Client: The site is a mostly helical surface where acidic side chains sit among exposed hydrophobic ones, so a binder has to cover greasy patches without stranding charges. The target is the DUF2934 domain-containing protein from Paracoccus yeei, possibly a single domain of it, and the binder is a nanobody.

Target sequence: MAAVPALAEVETPIAALYGEWEKATRAVELAMAEGKFDDDEFDVIVGAQTDIEDQISRMKPMNLRDLAMKLYARASAGKCDLPPSQYCPGLWDEARELISA

Starting nanobody: QVQLQESGGGLVQSGGSLRLSCAASRNDVIFRYMGWYRQAPGNQRELVASILSNGQINYVDSVKGRFTISRDIAENTVYLQMNSLNPEDTAVYYCKGLLHVDGVDRAYWGKGTQVTVSS

Co-folded model of the target and the binder:
């Protein structure tokens, strides 16, 4: 039996945006640590992160990993807390559909 | 229209504590973040603490370990617990919420609440 090469992961649109979300999250953390910006600068930096979260929230997860990323981006700072339904409408229906697939 | 209303300011001795509250007039909107800013006389307004819609919390270094921001999602209210206060914390504290509607970010500010820390 020939060695099975590692399967190439097909990066879903949610996974790609999640990577950008991680970078934007770091940018917010750096801005707060530096503390040298006006009100508008912080709004822009936060807006960039939150825009990505909003995009992910409107997307259907293709697999369970996508669902986890969607959930984590929207609620990760709460650790163990689930997002309220108004933050992620339809999330539980999406989860049930993936379970049934 | 959204309005923010602060409460909980006052006069306190150095080393004391205060808890600020900021309630939004609507509980059916989700802010990108809510936060606390402060402005001492003669200074520019500065960010103190923020809580993003995903629950991410950030503080400026000068308040870390002393101040705690938290929220009640159902009541669309944020709090700032301020411990170990010193006279340098004396300022008007403003609540801010950033809302994204129809492709436009709009900042909403409370009227401010005075915090005075005596030595």
């Amino acid at each position: 039996m020939a060695a099975v090469p590692a399967l190439a992961e097909v990066e879903t649109p949610i996974a790609a945006l999640y990577g950008e979300w991680e970078k934007a999250t770091r940018a917010v953390e750096l801005a707060m640590a530096e503390g040298k910006f006006d009100d508008d600068e912080f709004d822009v930096i936060v807006g960039a992160q939150t825009d990505i979260e909003d995009q992910i929230s409107r997307m259907k997860p293709m697999n369970l990993r996508d669902l986890a990323m969607k959930l984590y981006a929207r609620a990760s700072a709460g650790k163990c807390d689930l997002p309220p339904s108004q933050y992620c409408p339809g999330l539980w229906d999406e989860a049930r559909e993936l379970i049934s697939a | 229209q959204v309005q923010l209303q602060e409460s909980g300011g006052g006069l306190v001795q150095s080393g004391g504590s205060l808890r600020l509250s900021c309630a939004a007039s609507r509980n059916d909107v989700i802010f990108r973040y809510m936060g606390w800013y402060r402005q001492a006389p003669g200074n520019q307004r500065e960010l103190v603490a923020s809580i993003l819609s995903n629950g991410q919390i950030n503080y400026v270094d000068s308040v870390k370990g002393r101040f705690t921001i938290s929220r009640d999602i159902a009541e669309n209210t944020v709090y700032l617990q301020m411990n170990s206060l010193n006279p340098e914390d004396t300022a008007v504290y403003y609540c801010k919420g950033l809302l994204h509607v129809d492709g436009v970010d709009r900042a909403y500010w409370g009227k401010g609440t005075q915090v005075t820390v005596s030595s």

Consultant: Every structure and binding effect here is computed, and none is measured. Numbering runs sequentially along each chain, with no antibody scheme. Each round is compared with the template, meaning the best design so far.

Client: The first round is Gly55Phe, in the nanobody's CDR2. How does it fare?

Consultant: It is computed to be favorable, and Phe55 enters the template. Glycine only grazes the target's Ala77, whereas the ring lies against Cys80, Pro83, Pro84 and Tyr87. Prolines make good partners for an aromatic face, so the gain probably comes from covering this nonpolar patch. The binder's Asn54 also gains a backbone hydrogen bond with target Ser76, and its Arg71 a hydrogen bond to Tyr87.

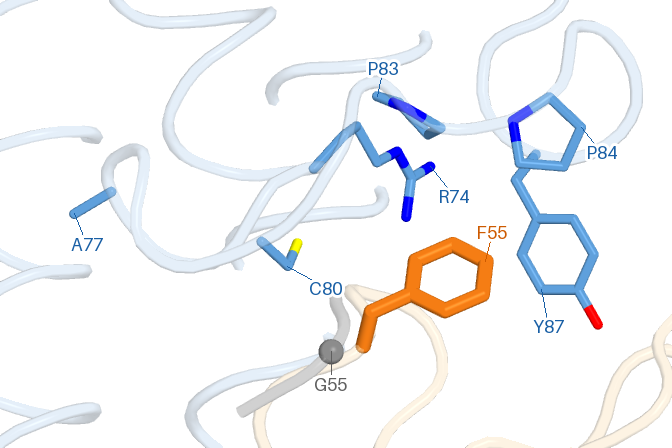
Gly55Phe near target Cys80, Pro83, Pro84 and Tyr87, with the old side chain gray, the new one orange and target residues blue. Only one of the repeated predictions is pictured each time, with dashes for its possible hydrogen bonds; the text goes by what most predictions agree on, which may be fewer bonds.

Client: What about Asn54His, next door?

Consultant: That is computed to be strongly unfavorable, with no reliable binding pose. The template's Asn54 hydrogen bonds to the target's Glu53 and Ser76 and to the Ala73 backbone, while resting against Arg74. A bulkier imidazole may be unable to reproduce the small amide's geometry.

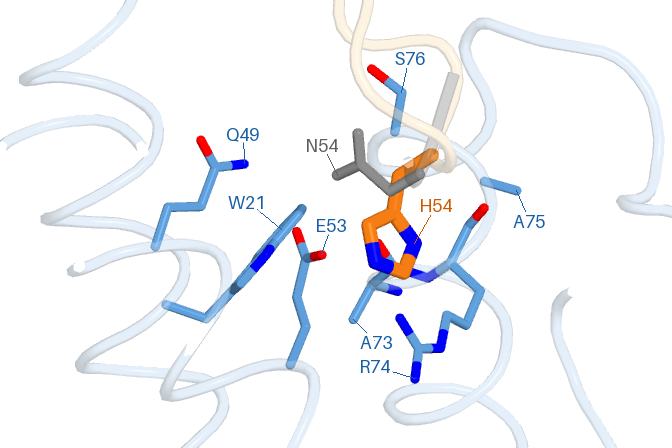
Asn54His laid onto the template's pose, near target Glu53, Ala73, Arg74 and Ser76.

Client: And Asn58Leu in CDR2 together with His100Arg in CDR3?

Consultant: The pair is computed to be favorable, and both are carried forward. Asn58 touches only the target's Met32, while leucine also reaches Val28 and Phe42, matching a hydrophobic cluster. His100 has no steady partner, but arginine forms a salt bridge with target Asp51. Both make chemical sense, and this round cannot divide the credit.

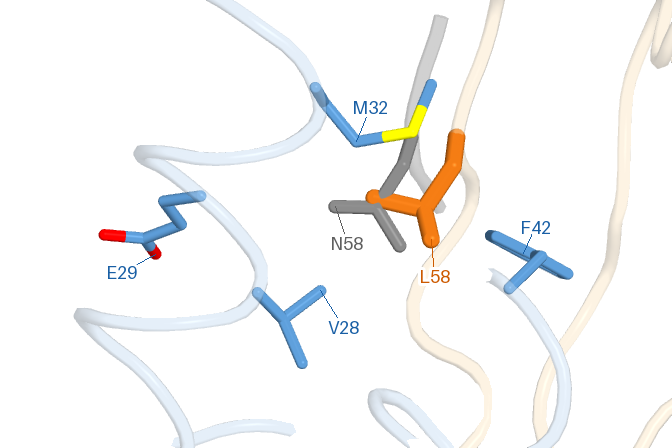
Asn58Leu beside target Val28, Glu29, Met32 and Phe42.

Client: Next comes Phe55Gly with Gln56Leu.

Consultant: Together they are computed to be unfavorable. Glycine gives up the ring's hold on the proline patch and merely brushes target Ser76 and Cys80. Leu56 trades glutamine's hydrogen bond to target Gln49 for a backbone one to Ser76. The binder's Leu58 exchanges Phe42 for Glu29, and its Arg71 lets go of Tyr87. Given the first round, losing the ring probably contributes.

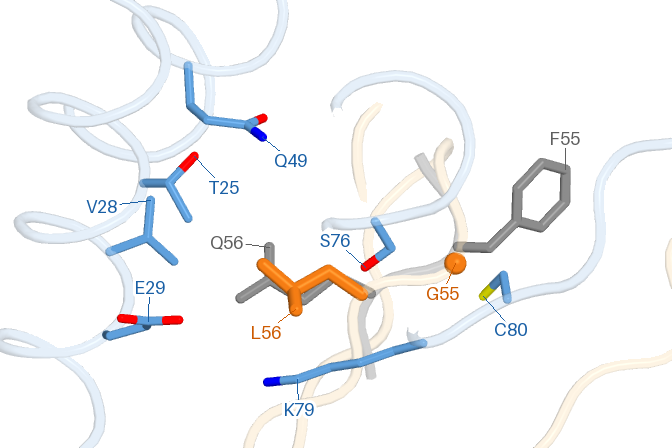
Phe55Gly and Gln56Leu near target Gln49, Ser76 and Cys80.

Client: How does Phe55Ile compare?

Consultant: It is computed to be very unfavorable, and the complex can no longer be modelled with confidence. Hydrophobicity alone evidently does not replace the ring against target Cys80, Pro83, Pro84 and Tyr87. Since even glycine allows a pose, I suspect that isoleucine's branching close to the backbone fits this loop badly.

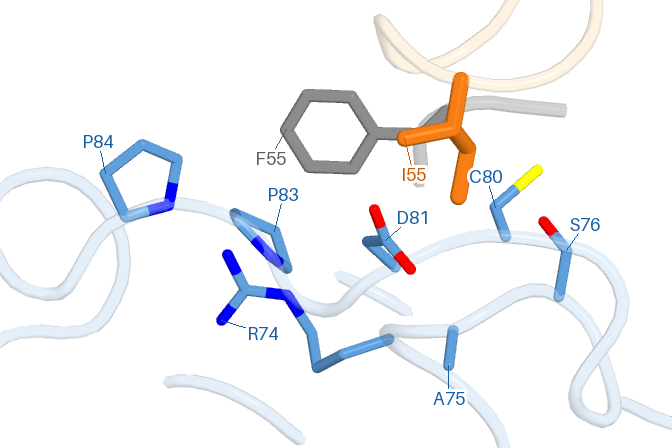
Phe55Ile near target Ser76, Cys80, Pro83 and Pro84.

Client: What happens with Gln56Glu?

Consultant: The substitution is computed to be unfavorable. Glutamate keeps the hydrogen bond to target Gln49 and adds contact with Ser76, but it puts a negative charge near the target's Glu29. With the shape nearly unchanged, repulsion is the likely cost.

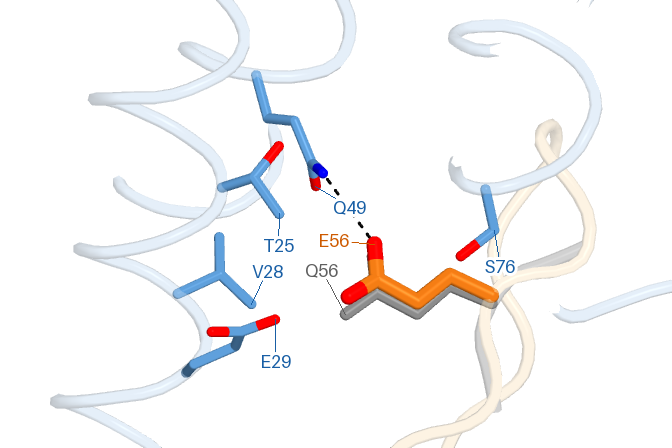
Gln56Glu among target Glu29, Gln49 and Ser76.

Client: And Gln56Leu combined with Leu58Asn?

Consultant: This combination is computed to be highly unfavorable, leaving no dependable pose. It removes the amide that bonds to target Gln49 along with the leucine covering Val28, Met32 and Phe42. Leu56 and Asn58 each appear in earlier designs that do have a pose, so the combined loss may be what matters.

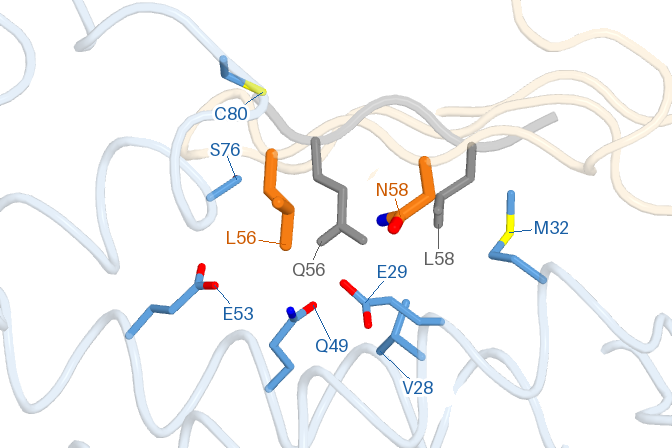
Gln56Leu and Leu58Asn near target Val28, Met32 and Gln49.

Client: Now Ile30Met in CDR1, with Ser53Asp in CDR2.

Consultant: The round is computed to be unfavorable. Methionine touches target Tyr87, as isoleucine does. Ser53 makes only faint contacts, and aspartate in its place brings negative charge close to the target's Glu53 and Asp54. The binder's Arg32 gains a hydrogen bond to Thr50, but its Phe55 and Arg71 lose Tyr87, and its Asn54 loses Ser76. Repulsion is a plausible cause, though methionine may share the blame.

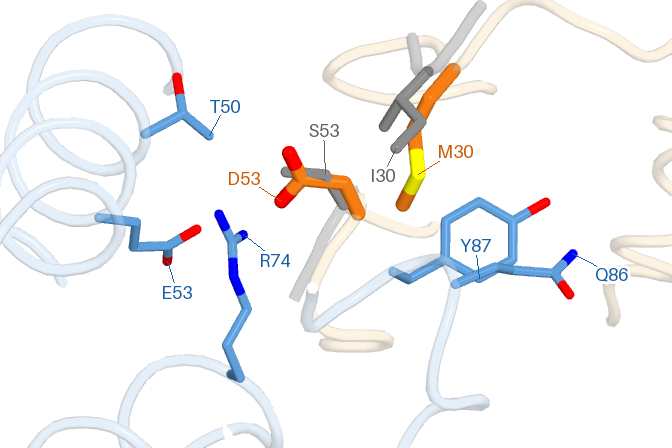
Ser53Asp and Ile30Met near target Glu53, Arg74 and Tyr87.

Client: What does Leu52Tyr do?

Consultant: It is computed to be strongly unfavorable, and no trustworthy arrangement of the two proteins emerges. The template's Leu52, in CDR2, sits against the target's Val46 on a helix face. A longer, rigid ring with a polar tip probably has no room there.

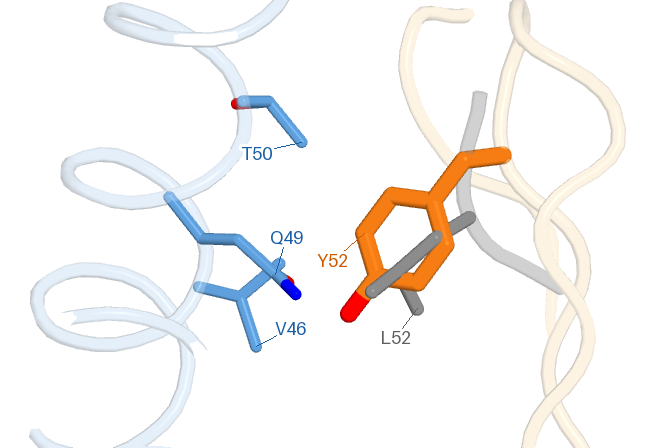
Leu52Tyr beside target Val46, Gln49 and Thr50.

Client: How about Tyr33Phe in CDR1 along with Phe55Tyr?

Consultant: These are computed to be very unfavorable, again without a credible pose. Position 33 loses the hydroxyl that bonds to target Asp43, beside the ring's contacts with Phe42 and Val46. Position 55 gains a hydroxyl at the largely nonpolar proline patch. Either could be responsible, and the round does not separate them.

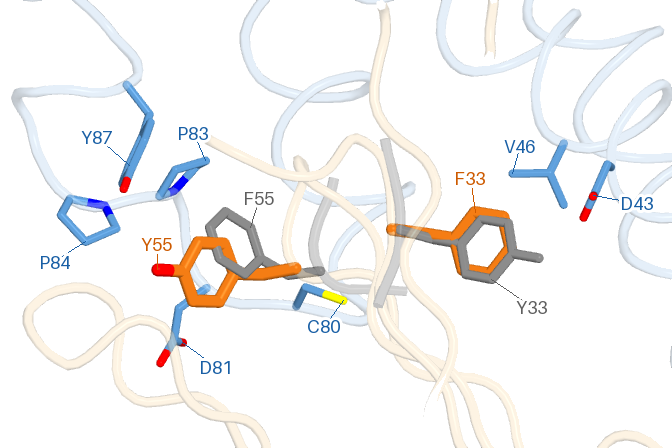
Phe55Tyr and Tyr33Phe near target Asp43, Val46, Pro83 and Pro84.

Client: And Tyr33Leu on its own?

Consultant: Leucine there is computed to be unfavorable. It still meets target Phe42 and Val46 but cannot hydrogen bond to Asp43, and the binder's Ser50 loses contact with Phe42. The shorter, branched side chain may fill this space less well, although one variant cannot distinguish shape from hydrogen bonding.

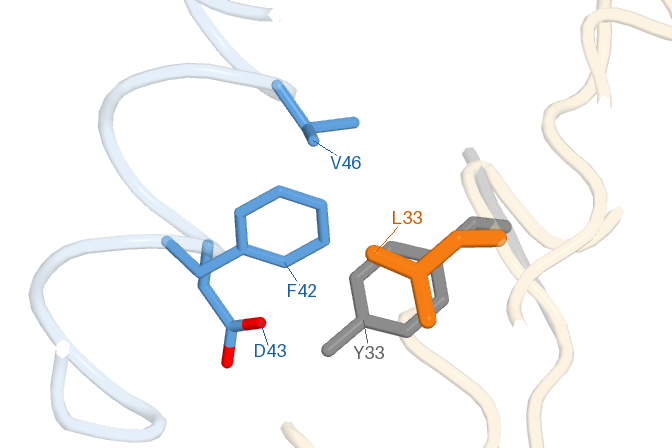
Tyr33Leu facing target Phe42, Asp43 and Val46.

Client: What is the prediction for Leu58Pro?

Consultant: It is computed to be severely unfavorable, with the binding pose left uncertain. Proline lacks leucine's reach toward target Val28, Met32 and Phe42. It also removes a backbone NH and restricts the chain, which could distort the strand leaving CDR2.

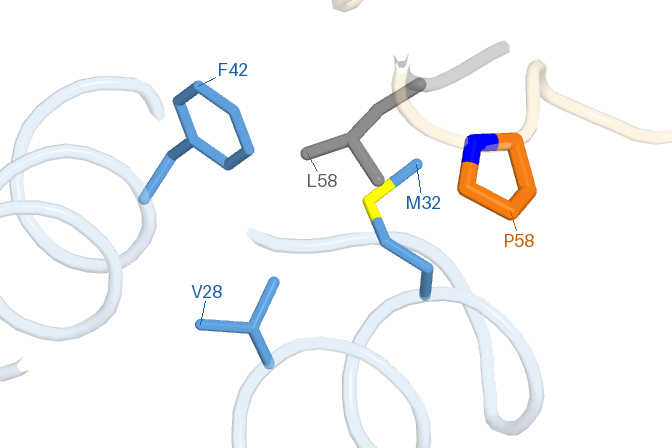
Leu58Pro laid onto the template's pose, near target Val28, Met32 and Phe42.

Client: Then Ser53Lys?

Consultant: Lysine is computed to be favorable and joins the template. Where serine hardly reaches the target, lysine lies along Thr50, Arg74 and Tyr87 and forms a salt bridge with Asp54. Those gains apparently outweigh having the like charge of Arg74 nearby. The binder's Arg32 also picks up a hydrogen bond to the Gly47 backbone, and its Tyr33 rests against Asp43. The result fits the idea that aspartate brings an unsuitable charge to this spot.

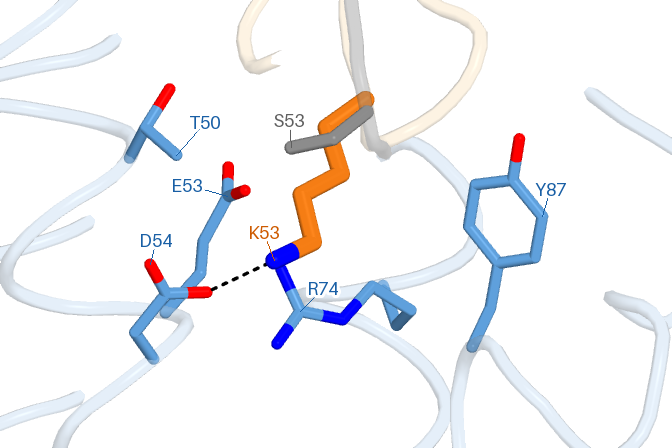
Ser53Lys among target Thr50, Glu53, Asp54, Arg74 and Tyr87.

Client: How does Ile30Arg turn out?

Consultant: It is computed to be unfavorable. In the current template, Ile30 touches both Gln86 and Tyr87 of the target, and arginine keeps only Tyr87. The binder's Arg32 loses a salt bridge to Asp54, and its Lys53 moves away from Arg74. Positive charge seems to help only where it finds an acidic partner, and Arg30 finds none.

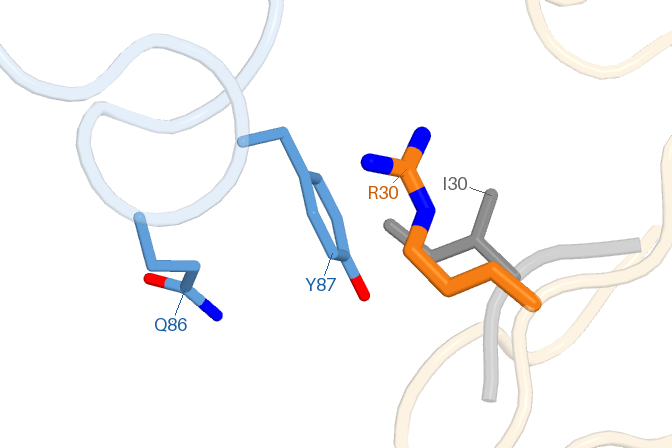
Ile30Arg beside target Gln86 and Tyr87.

Client: And Ile30Gln?

Consultant: Glutamine is also computed to be unfavorable, and it too keeps Tyr87 while losing Gln86. The binder's Lys53 loses contact with target Arg74 and Tyr87, although its Asn54 gains a hydrogen bond to the Ala73 backbone and its Ile73 reaches Tyr87. A compact, branched hydrophobe may sit here better than a long, flexible chain, which would fit the methionine round as well.

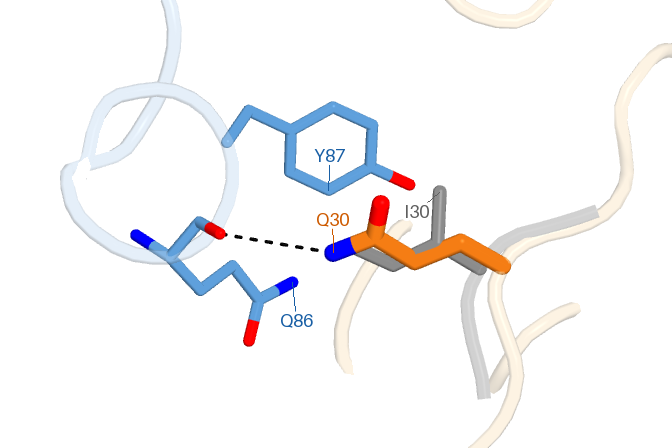
Ile30Gln beside target Gln86 and Tyr87.

Client: What about Tyr33Met?

Consultant: It is computed to be roughly neutral, so the template keeps tyrosine. Methionine retains target Phe42 but gives up Val46 and Asp43, including the hydrogen bond. The contacts do not explain why it holds level when leucine falls behind. They do suggest that this hydrogen bond is not essential.

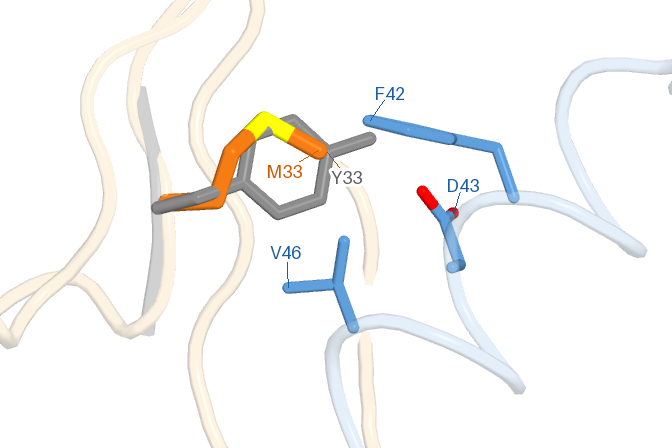
Tyr33Met facing target Phe42, Asp43 and Val46.

Client: Which design is best overall?

Consultant: The one carrying Gly55Phe, Asn58Leu, His100Arg and Ser53Lys. It is computed to be far more favorable than the starting nanobody, and its interface is predicted with confidence.

Final sequence: QVQLQESGGGLVQSGGSLRLSCAASRNDVIFRYMGWYRQAPGNQRELVASILKNFQILYVDSVKGRFTISRDIAENTVYLQMNSLNPEDTAVYYCKGLLRVDGVDRAYWGKGTQVTVSS

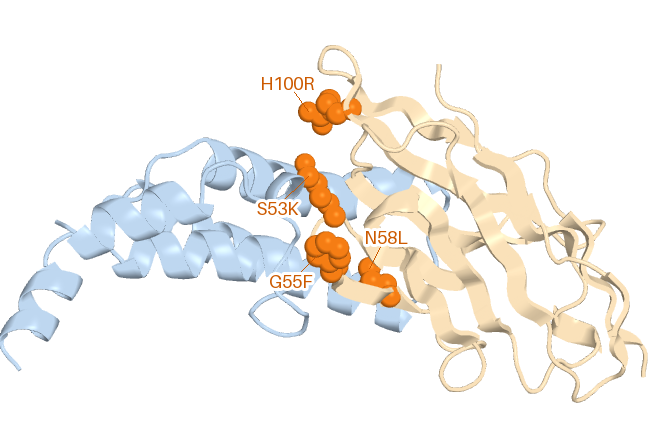
The whole final complex, with the target pale blue, the binder pale orange and side chains that differ from the start as orange spheres.

Client: So what does this target want from a binder?

Consultant: The predictions favor hydrophobic cover in well-fitted shapes. On the binder, that means Phe55 against the target's Cys80, Pro83, Pro84 and Tyr87, Leu58 against Val28, Met32 and Phe42, Leu52 against Val46, and Ile30 against Gln86 and Tyr87. Position 33, facing Phe42, does about equally well with tyrosine or methionine.

They also favor positive charges placed at the target's acids. Lys53 pairs with Asp54, and Arg100, tested only alongside Leu58, pairs with Asp51. The binder's Arg32, Arg45 and Lys96 make further salt bridges, though they are never varied. Neutral amides suit binder positions 54 and 56, bonding to target Glu53 and Gln49.

The predictions argue against acidic side chains at binder position 56 and probably 53, bulkier rings at 52 and 54, and long polar chains at 30. They likewise disfavor leucine at 33, isoleucine or glycine at 55, and proline at 58.